Engineer: The target is a thioredoxin domain-containing protein from Priestia: MTILKGTNENFFTLIKEGITLAYFSNPESEECQTTRTNLEALEKNIGKDIKVVEINGKEEKNVVKKFPVNILPTLILFKNGKIVKSKIGGQPKSQLTQFMSPFI

The starting minibinder is: SSEEEWFFTFFLTSAEALRERGEVPPEVRGVDLSAHPIAREPYREPLRRIRRLKRRFGEKDRVLASPEFRRFIRRLLREYRRVLERRRAAQ

Here is the predicted structure of the unmutated complex.
């Protein structure tokens, strides 16, 4: 499983090029844990086309402050460092797949 | 555009934060604002207004805290509910 950890130090570099699924989470929330498990289950389907990054929204305050994240969990899809679309709340696998379409 | 998506995301996450605090009308609590292209059509005018508020206040936390923005969000959620009701009635 290759979900990357986004931090105050690396997040902007991680989203700069290509397609990135940023998952802003509260890791202690059951809803967020379930969504992480669903993302892990989809990683083979995602392949190398999308970089998946999880950001601890409770700890990485500088990243959260710069983006329009006012609730957790929040998913943001980036293309070359720019927001393409977003979705709030925990997601089942089918909704995660749809959210990442057409890139997977 | 990326600017429009930023403001759309700001609207979605702000509205849900207000819902968790019980600060939105109950009739819009079940509305999934993120799933829907028609929700983006009404947002062009609101996006210009949110952009003006951001320029006035400088930071998203100040915009979110402002009574003007909160009143605007409540109004927009009520109008969006009416759009959804009209669509259901047309089915």
């Amino acid at each position: 499983m290759t979900i990357l950890k986004g931090t105050n130090e690396n997040f902007f570099t991680l989203i700069k090029e290509g397609i990135t699924l940023a998952y802003f989470s509260n890791p202690e929330s059951e809803e967020c844990q379930t969504t992480r498990t669903n993302l892990e289950a989809l990683e083979k389907n995602i392949g190398k086309d999308i970089k998946v990054v999880e950001i601890n929204g409770k700890e990485e305050k500088n990243v959260v402050k710069k983006f329009p994240v006012n609730i957790l969990p929040t998913l943001i899809l980036f293309k070359n460092g720019k927001i393409v679309k977003s979705k709030i709340g925990g997601q089942p696998k089918s909704q995660l797949t749809q959210f990442m379409s057409p890139f997977i | 555009s990326s600017e429009e998506e930023w403001f759309f995301t700001f609207f979605l996450t702000s509205a849900e934060a207000l819902r968790e605090r019980g600060e939105v009308p109950p009739e819009v609590r079940g509305v999934d604002l993120s799933a829907h292209p028609i929700a983006r059509e009404p947002y062009r005018e609101p996006l210009r207004r949110i952009r003006r508020l951001k320029r006035r206040f400088g930071e998203k936390d100040r915009v979110l805290a402002s009574p003007e923005f909160r009143r605007f969000i409540r109004r927009l959620l009520r109008e969006y509910r009416r759009v959804l009701e009209r669509r259901r009635a047309a089915q």

Analyst: None of these binders has been made or tested, so every structure and outcome is a prediction.

Engineer: The first round puts phenylalanine in place of Thr9, which sits in the binder's first helix, touching the target's Pro68 and hydrogen-bonding to its Ser86. Should I prioritize this mutation?

Analyst: No, predicted binding falls sharply, and no reliable bound arrangement emerges. The ring probably crowds a spot suited to a small hydroxyl-bearing side chain. The start remains the running best.

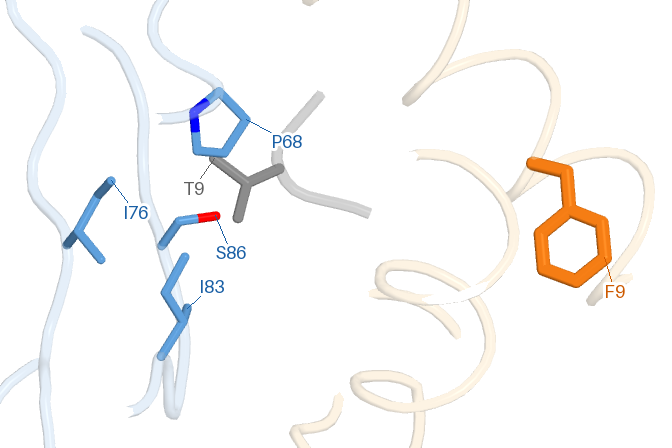
Phenylalanine (orange) in place of Thr9 (gray), overlaid on the earlier pose, with target Pro68, Ile76, Ile83 and Ser86 in blue. Dashes in these pictures mark polar contacts in a single prediction; only those that persist from model to model count as bonds in the text.

Engineer: Glu59, in a binder loop, grazes the target's Lys65. Is the binder worse with aspartate in its place?

Analyst: No, it is predicted to bind better and becomes the running best. Asp59 still only grazes Lys65, but neighboring binder Lys60 trades hydrogen bonds to the target's Val64 and Phe67 backbones for bonding to Asn70. The shorter acid may help Lys60 settle differently.

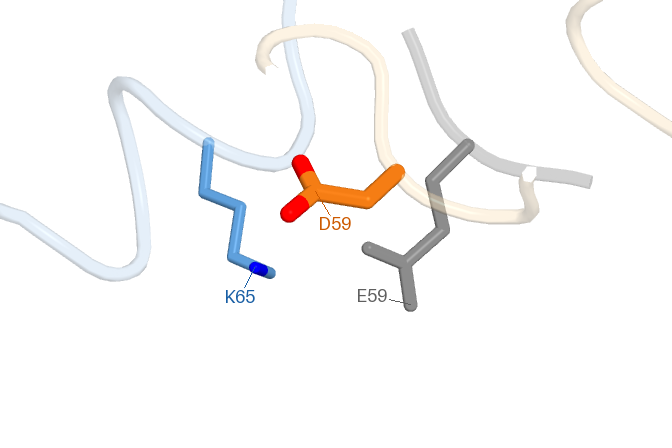
Aspartate in place of Glu59, beside target Lys65.

Engineer: That Lys60, in the third helix, rests against target Lys65 and Phe67 and hydrogen-bonds to Asn70 and the Val69 backbone. How does alanine in its place alter the interaction?

Analyst: The modelled interaction is greatly diminished, with no dependable placement. Alanine has neither the reach nor the amino group for those bonds, which likely explains it. Lysine stays.

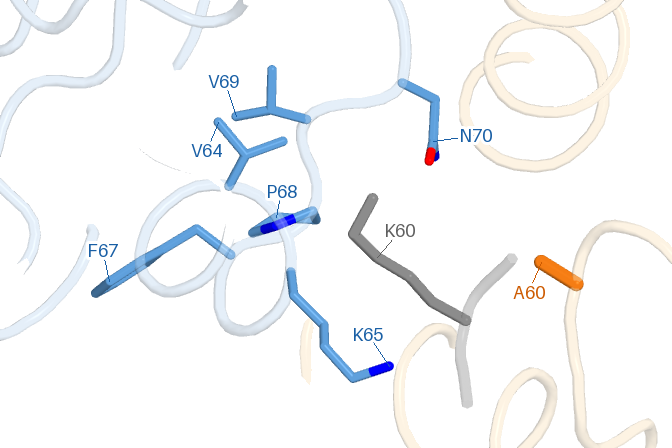
Alanine in place of Lys60, overlaid on the earlier pose near target Lys65, Phe67, Val69 and Asn70.

Engineer: Is binding lost with glutamate in place of Phe10, a first-helix residue lying against target Pro68 and Asn70?

Analyst: Yes, predicted binding declines steeply and the complex becomes uncertain, so Phe10 stays. A charged group is probably a poor substitute for an aromatic face against proline.

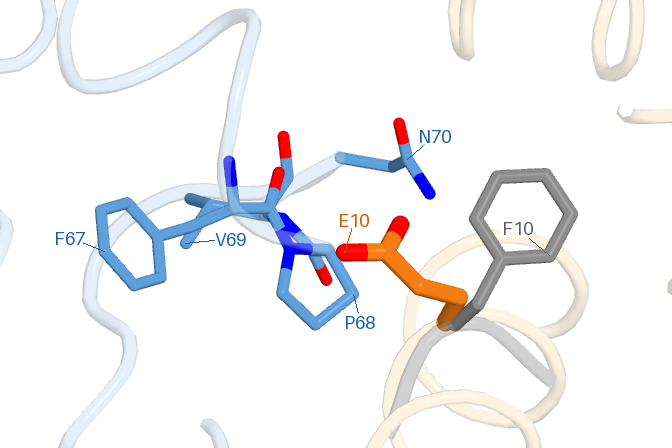
Glutamate in place of Phe10, overlaid on the earlier pose near target Pro68 and Asn70.

Engineer: Rate tryptophan in place of Asp59, the loop residue brushing target Lys65.

Analyst: Very harmful, most likely. The prediction finds no convincing way to seat the binder, and Asp59 is kept. The bulky ring may disturb the loop leading into Lys60, and it also removes a negative charge near the target's lysine.

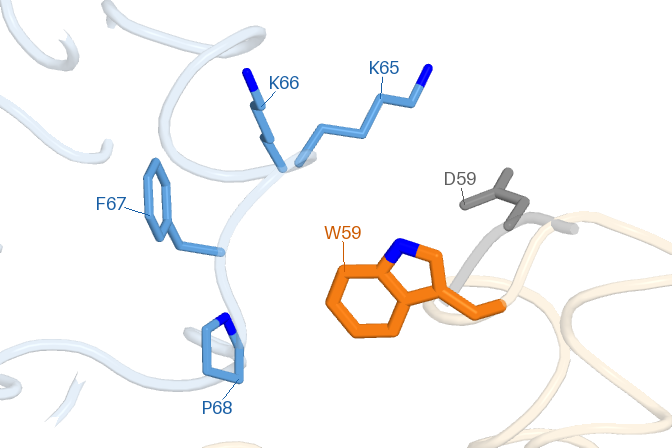
Tryptophan in place of Asp59, with target Lys65, Lys66, Phe67 and Pro68.

Engineer: Should I prioritize methionine in place of Lys60, given that lysine's contacts with target Lys65, Phe67, Val69 and Asn70?

Analyst: No, expected binding falls far below the running best, with no trustworthy pose. Methionine keeps much of the length, so the charged, hydrogen-bonding tip seems to be what matters.

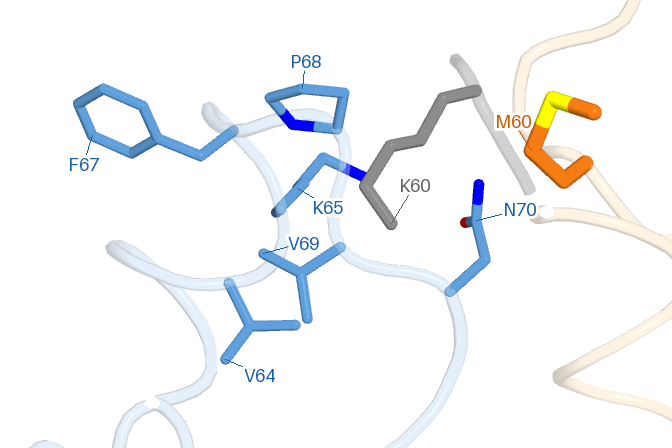
Methionine in place of Lys60, overlaid on the earlier pose near target Lys65, Phe67, Val69 and Asn70.

Engineer: Back at the ring against target Pro68 and Asn70, is the binder worse with leucine in place of Phe10?

Analyst: Yes, it is predicted to bind much worse, and its position is unresolved. Being hydrophobic is apparently not enough, and phenylalanine's broad, flat shape may be needed. The mutation is dropped.

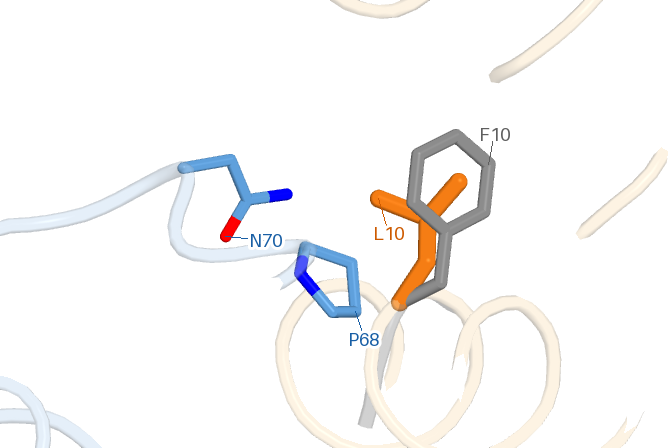
Leucine in place of Phe10, beside target Pro68 and Asn70.

Engineer: The binder's Glu16, in the first helix, leans on target Ile71 and Ile88. What does alanine in its place do to the interaction?

Analyst: The computed interaction is enhanced, and Ala16 carries forward. It touches both isoleucines, plausibly suiting those oily side chains better than a charge does. Elsewhere, hydrogen bonds appear from the binder's Ser34 backbone to target Lys87, and from binder Lys60 to the target's Val64 backbone.

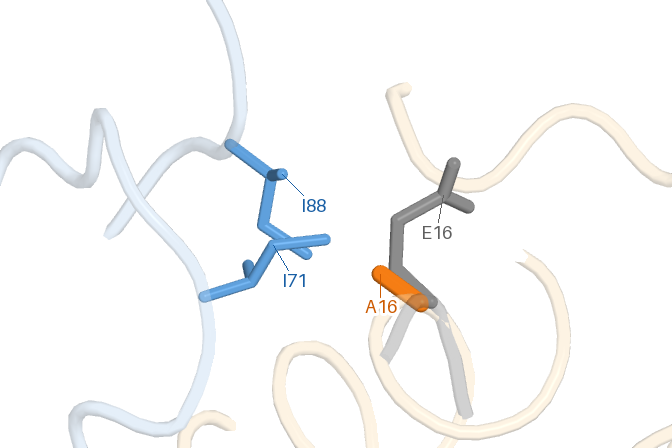
Alanine in place of Glu16, with target Ile71 and Ile88.

Engineer: Binder Lys60 now touches target Lys65 and bonds to Asn70 and the backbones of Val64, Phe67 and Val69. Is binding lost with glutamate in its place?

Analyst: Yes, modelled binding declines drastically, leaving no credible complex. Glutamate cannot donate hydrogen bonds to backbone carbonyls, a lack it shares with alanine and methionine that could explain all three results. Lys60 remains.

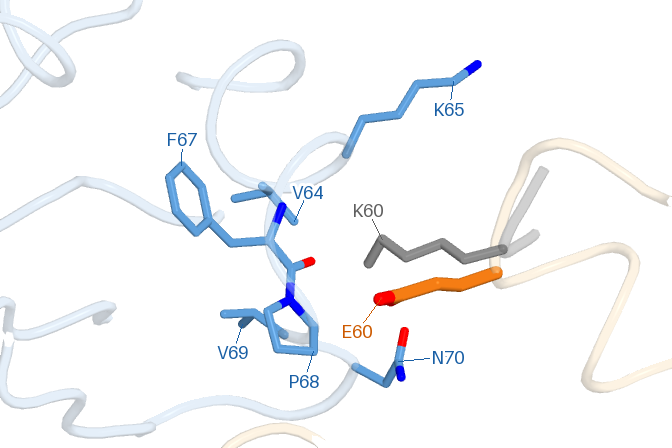
Glutamate in place of Lys60, overlaid on the earlier pose near target Val64, Phe67, Val69 and Asn70.

Engineer: How would you rate proline in place of Ala39, a binder loop residue with no lasting target contact?

Analyst: Beneficial, according to the prediction, so it joins the running best. Pro39 makes no lasting contact either. Binder Trp6 gains contact with target Phe67, while binder Lys60 loses its bond to target Val64. Proline may stiffen the loop, but the contacts offer no clear explanation.

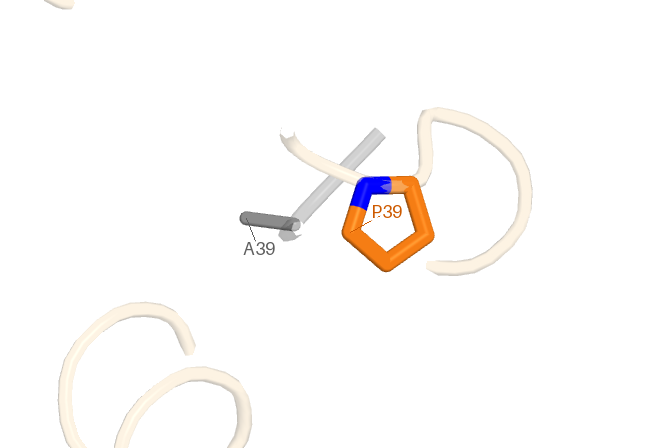
Proline in place of Ala39, with no target residue close enough to draw.

Engineer: This round pairs tyrosine in place of Ala17, which touches target Asn70 from the first helix, with leucine in place of Lys54, in the second helix without steady target contact. Should I prioritize the pair?

Analyst: Yes, predicted binding rises, and both carry forward. Tyr17 only skims target Asn70 and Ile71, Leu54 stays out of the interface, and a salt bridge between binder Asp59 and target Lys65 is lost. That doesn't explain the gain, and neither mutation can be credited alone.

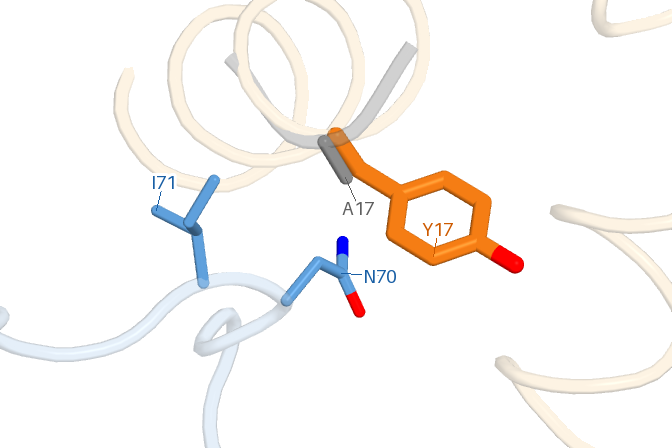
Tyrosine in place of Ala17, near target Asn70 and Ile71.

Engineer: First-helix Glu5 lies along target Ile83, Val84 and Lys85 and bonds to the Ser86 backbone, while third-helix Asp61 grazes target Lys65. Is the binder worse with tryptophan in place of Glu5 and phenylalanine in place of Asp61?

Analyst: Yes, it is expected to bind far worse, with no settled pose, so neither is kept. Replacing acids with large rings near target lysines may cost both attraction and fit, though the blame can't be divided.

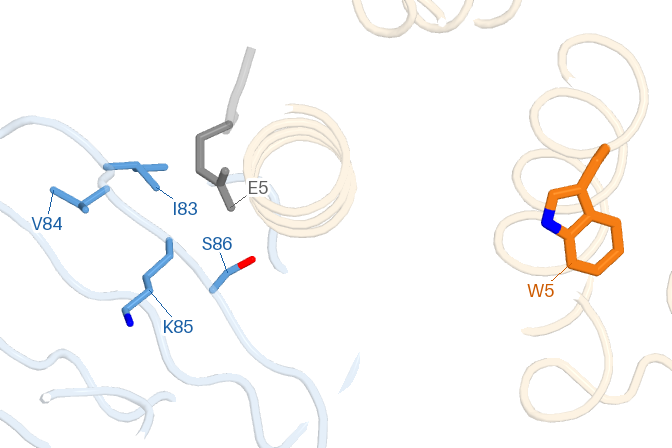
Tryptophan in place of Glu5, overlaid on the earlier pose beside target Ile83, Val84, Lys85 and Ser86.

Engineer: Glu20, in the binder's first helix, touches target Ile71. How does glutamine in its place alter the interaction?

Analyst: It leaves the predicted interaction about the same, and the running best keeps Glu20. Glutamine also touches Ile71, suggesting the charge matters little here.

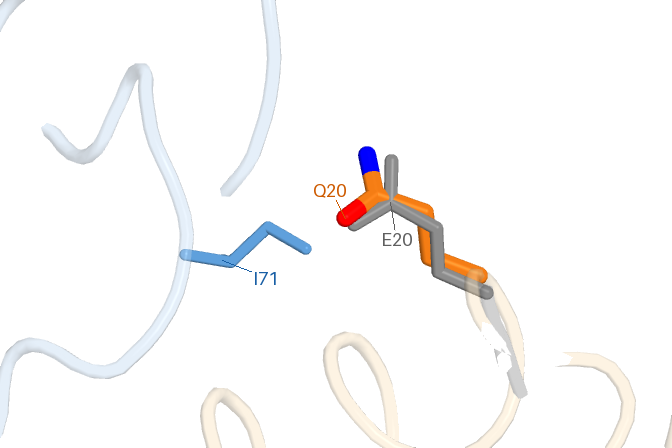
Glutamine in place of Glu20, beside target Ile71.

Engineer: Is binding lost with just phenylalanine in place of Glu5, which meets the target strand from Ile83 to Ser86?

Analyst: Yes, computed binding declines, so Glu5 stays. The ring keeps contact with Ile83 and Val84 but gives up Lys85 and the hydrogen bond to the Ser86 backbone. A flexible, polar side chain seems to suit this strand better.

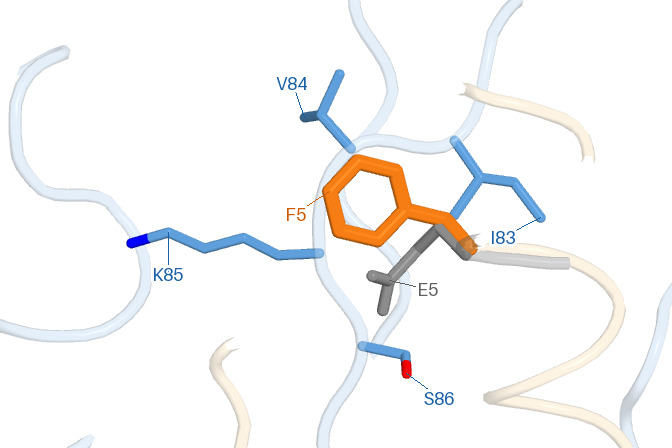
Phenylalanine in place of Glu5, with target Ile83, Val84, Lys85 and Ser86.

Engineer: In the binder's first helix, Ser2 touches target Lys82 and bonds to the Ile83 backbone. Binder Thr13 hydrogen-bonds to target Pro68 and Asn70 and touches Ile71 and Ile88. Rate tyrosine in place of Ser2 together with isoleucine in place of Thr13.

Analyst: Very harmful, most likely: no reliable complex is predicted, and both are dropped. Each replaces a small hydrogen-bonding side chain with something larger, so either could be responsible.

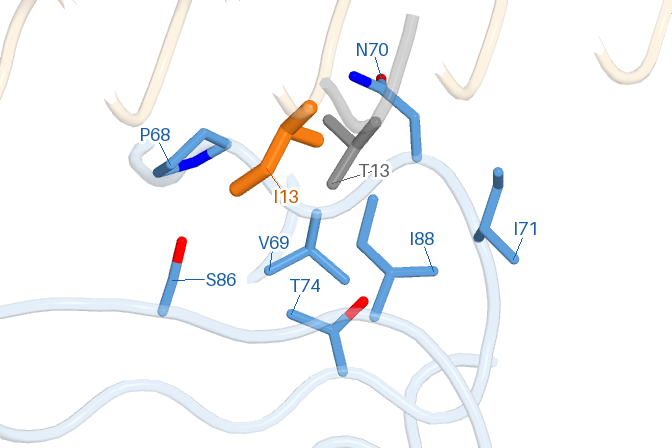
Isoleucine in place of Thr13, among target Pro68, Asn70, Ile71 and Ile88.

Engineer: Should I prioritize histidine in place of Phe10 with arginine in place of Thr13? Both current residues meet the target loop at Pro68 and Asn70.

Analyst: No, predicted binding falls a long way, and the binder has no clear seat. Histidine makes the ring smaller and more polar, and arginine may be too long for threonine's niche, but their effects aren't separated. The running best stands.

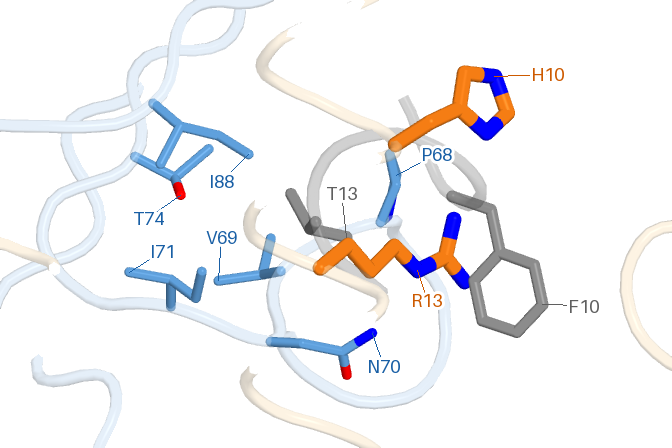
Histidine in place of Phe10 and arginine in place of Thr13, near target Pro68, Asn70, Ile71 and Ile88.

Engineer: Is the binder worse with phenylalanine in place of Tyr43, a second-helix residue with no consistent target contact?

Analyst: No, it is modelled to bind better and becomes the running best. Phe43 also stays off the target. Binder Asp59 regains its salt bridge to target Lys65, and binder Glu5 loses contact with target Val84. Removing the hydroxyl might improve the binder's own packing, though the contacts don't establish that.

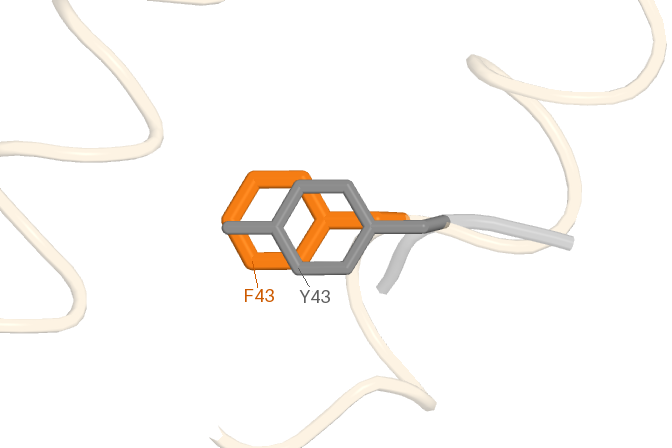
Phenylalanine in place of Tyr43, with no target residue near enough to show.

Engineer: Binder Thr9 still touches target Pro68 and bonds to Ser86. How does tryptophan in its place change the interaction?

Analyst: The predicted interaction is greatly diminished, so Thr9 stays. Tryptophan reaches target Pro68, Ile83, Lys85 and Ser86, and binder Lys60 gains bonds to the target's Val64 and Phe67 backbones. However, the Ser86 hydrogen bond disappears, binder Ser2 lets go of target Lys82 and Ile83, and binder Glu5 leaves Ile83 too. The bulk probably pries the start of the helix away, consistent with the phenylalanine result here.

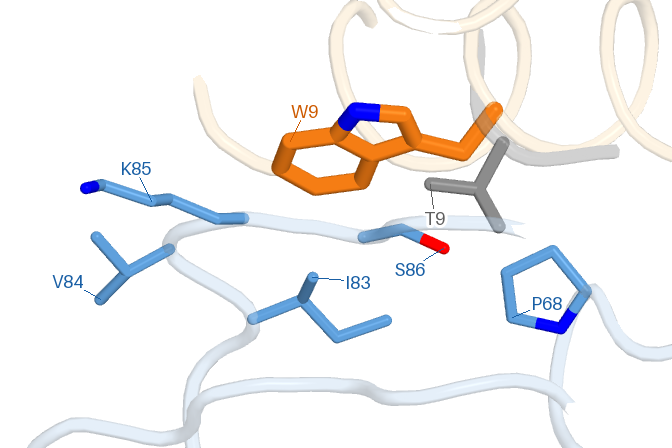
Tryptophan in place of Thr9, with target Pro68, Ile83, Lys85 and Ser86.

Engineer: Which design is best overall?

Analyst: The one combining Ala16, Tyr17, Pro39, Phe43, Leu54 and Asp59. It is predicted to bind far better than the start, with a confidently modelled interface: SSEEEWFFTFFLTSAAYLRERGEVPPEVRGVDLSAHPIPREPFREPLRRIRRLLRRFGDKDRVLASPEFRRFIRRLLREYRRVLERRRAAQ

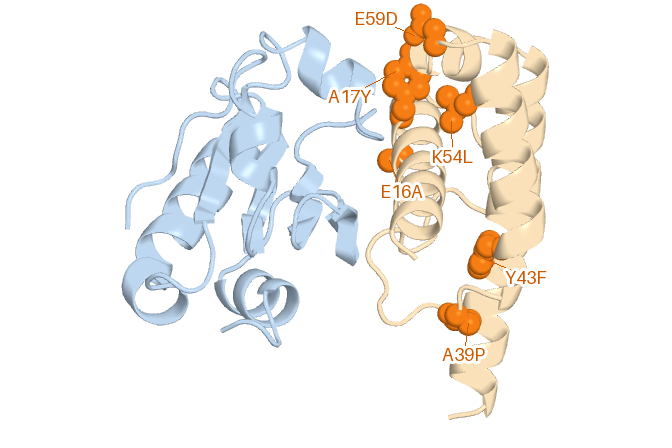
The final complex, with the target pale blue, the binder pale orange and side chains that differ from the start as orange spheres.

Engineer: What does this target want from a binder?

Analyst: The predictions favor a helix lying against the target's Pro68 to Ile71 loop and Lys82 to Ile88 strand. On that helix, they favor a small hydrogen-bonding threonine at position 9, phenylalanine at 10 against target Pro68, alanine over glutamate at 16 beside the target's isoleucines, and glutamate over a ring at 5. Binder Ser2 and Thr13 bond to the target backbone and look worth keeping, though they change only in paired mutations.

Beyond that helix, they favor lysine at binder position 60, donating hydrogen bonds to the target loop, and aspartate at 59 near target Lys65. Binder Pro39 and Phe43 appear to help indirectly, while position 20 tolerates glutamine. They disfavor large rings at 9 or 59, leucine or glutamate at 10, and removing the amino group at 60.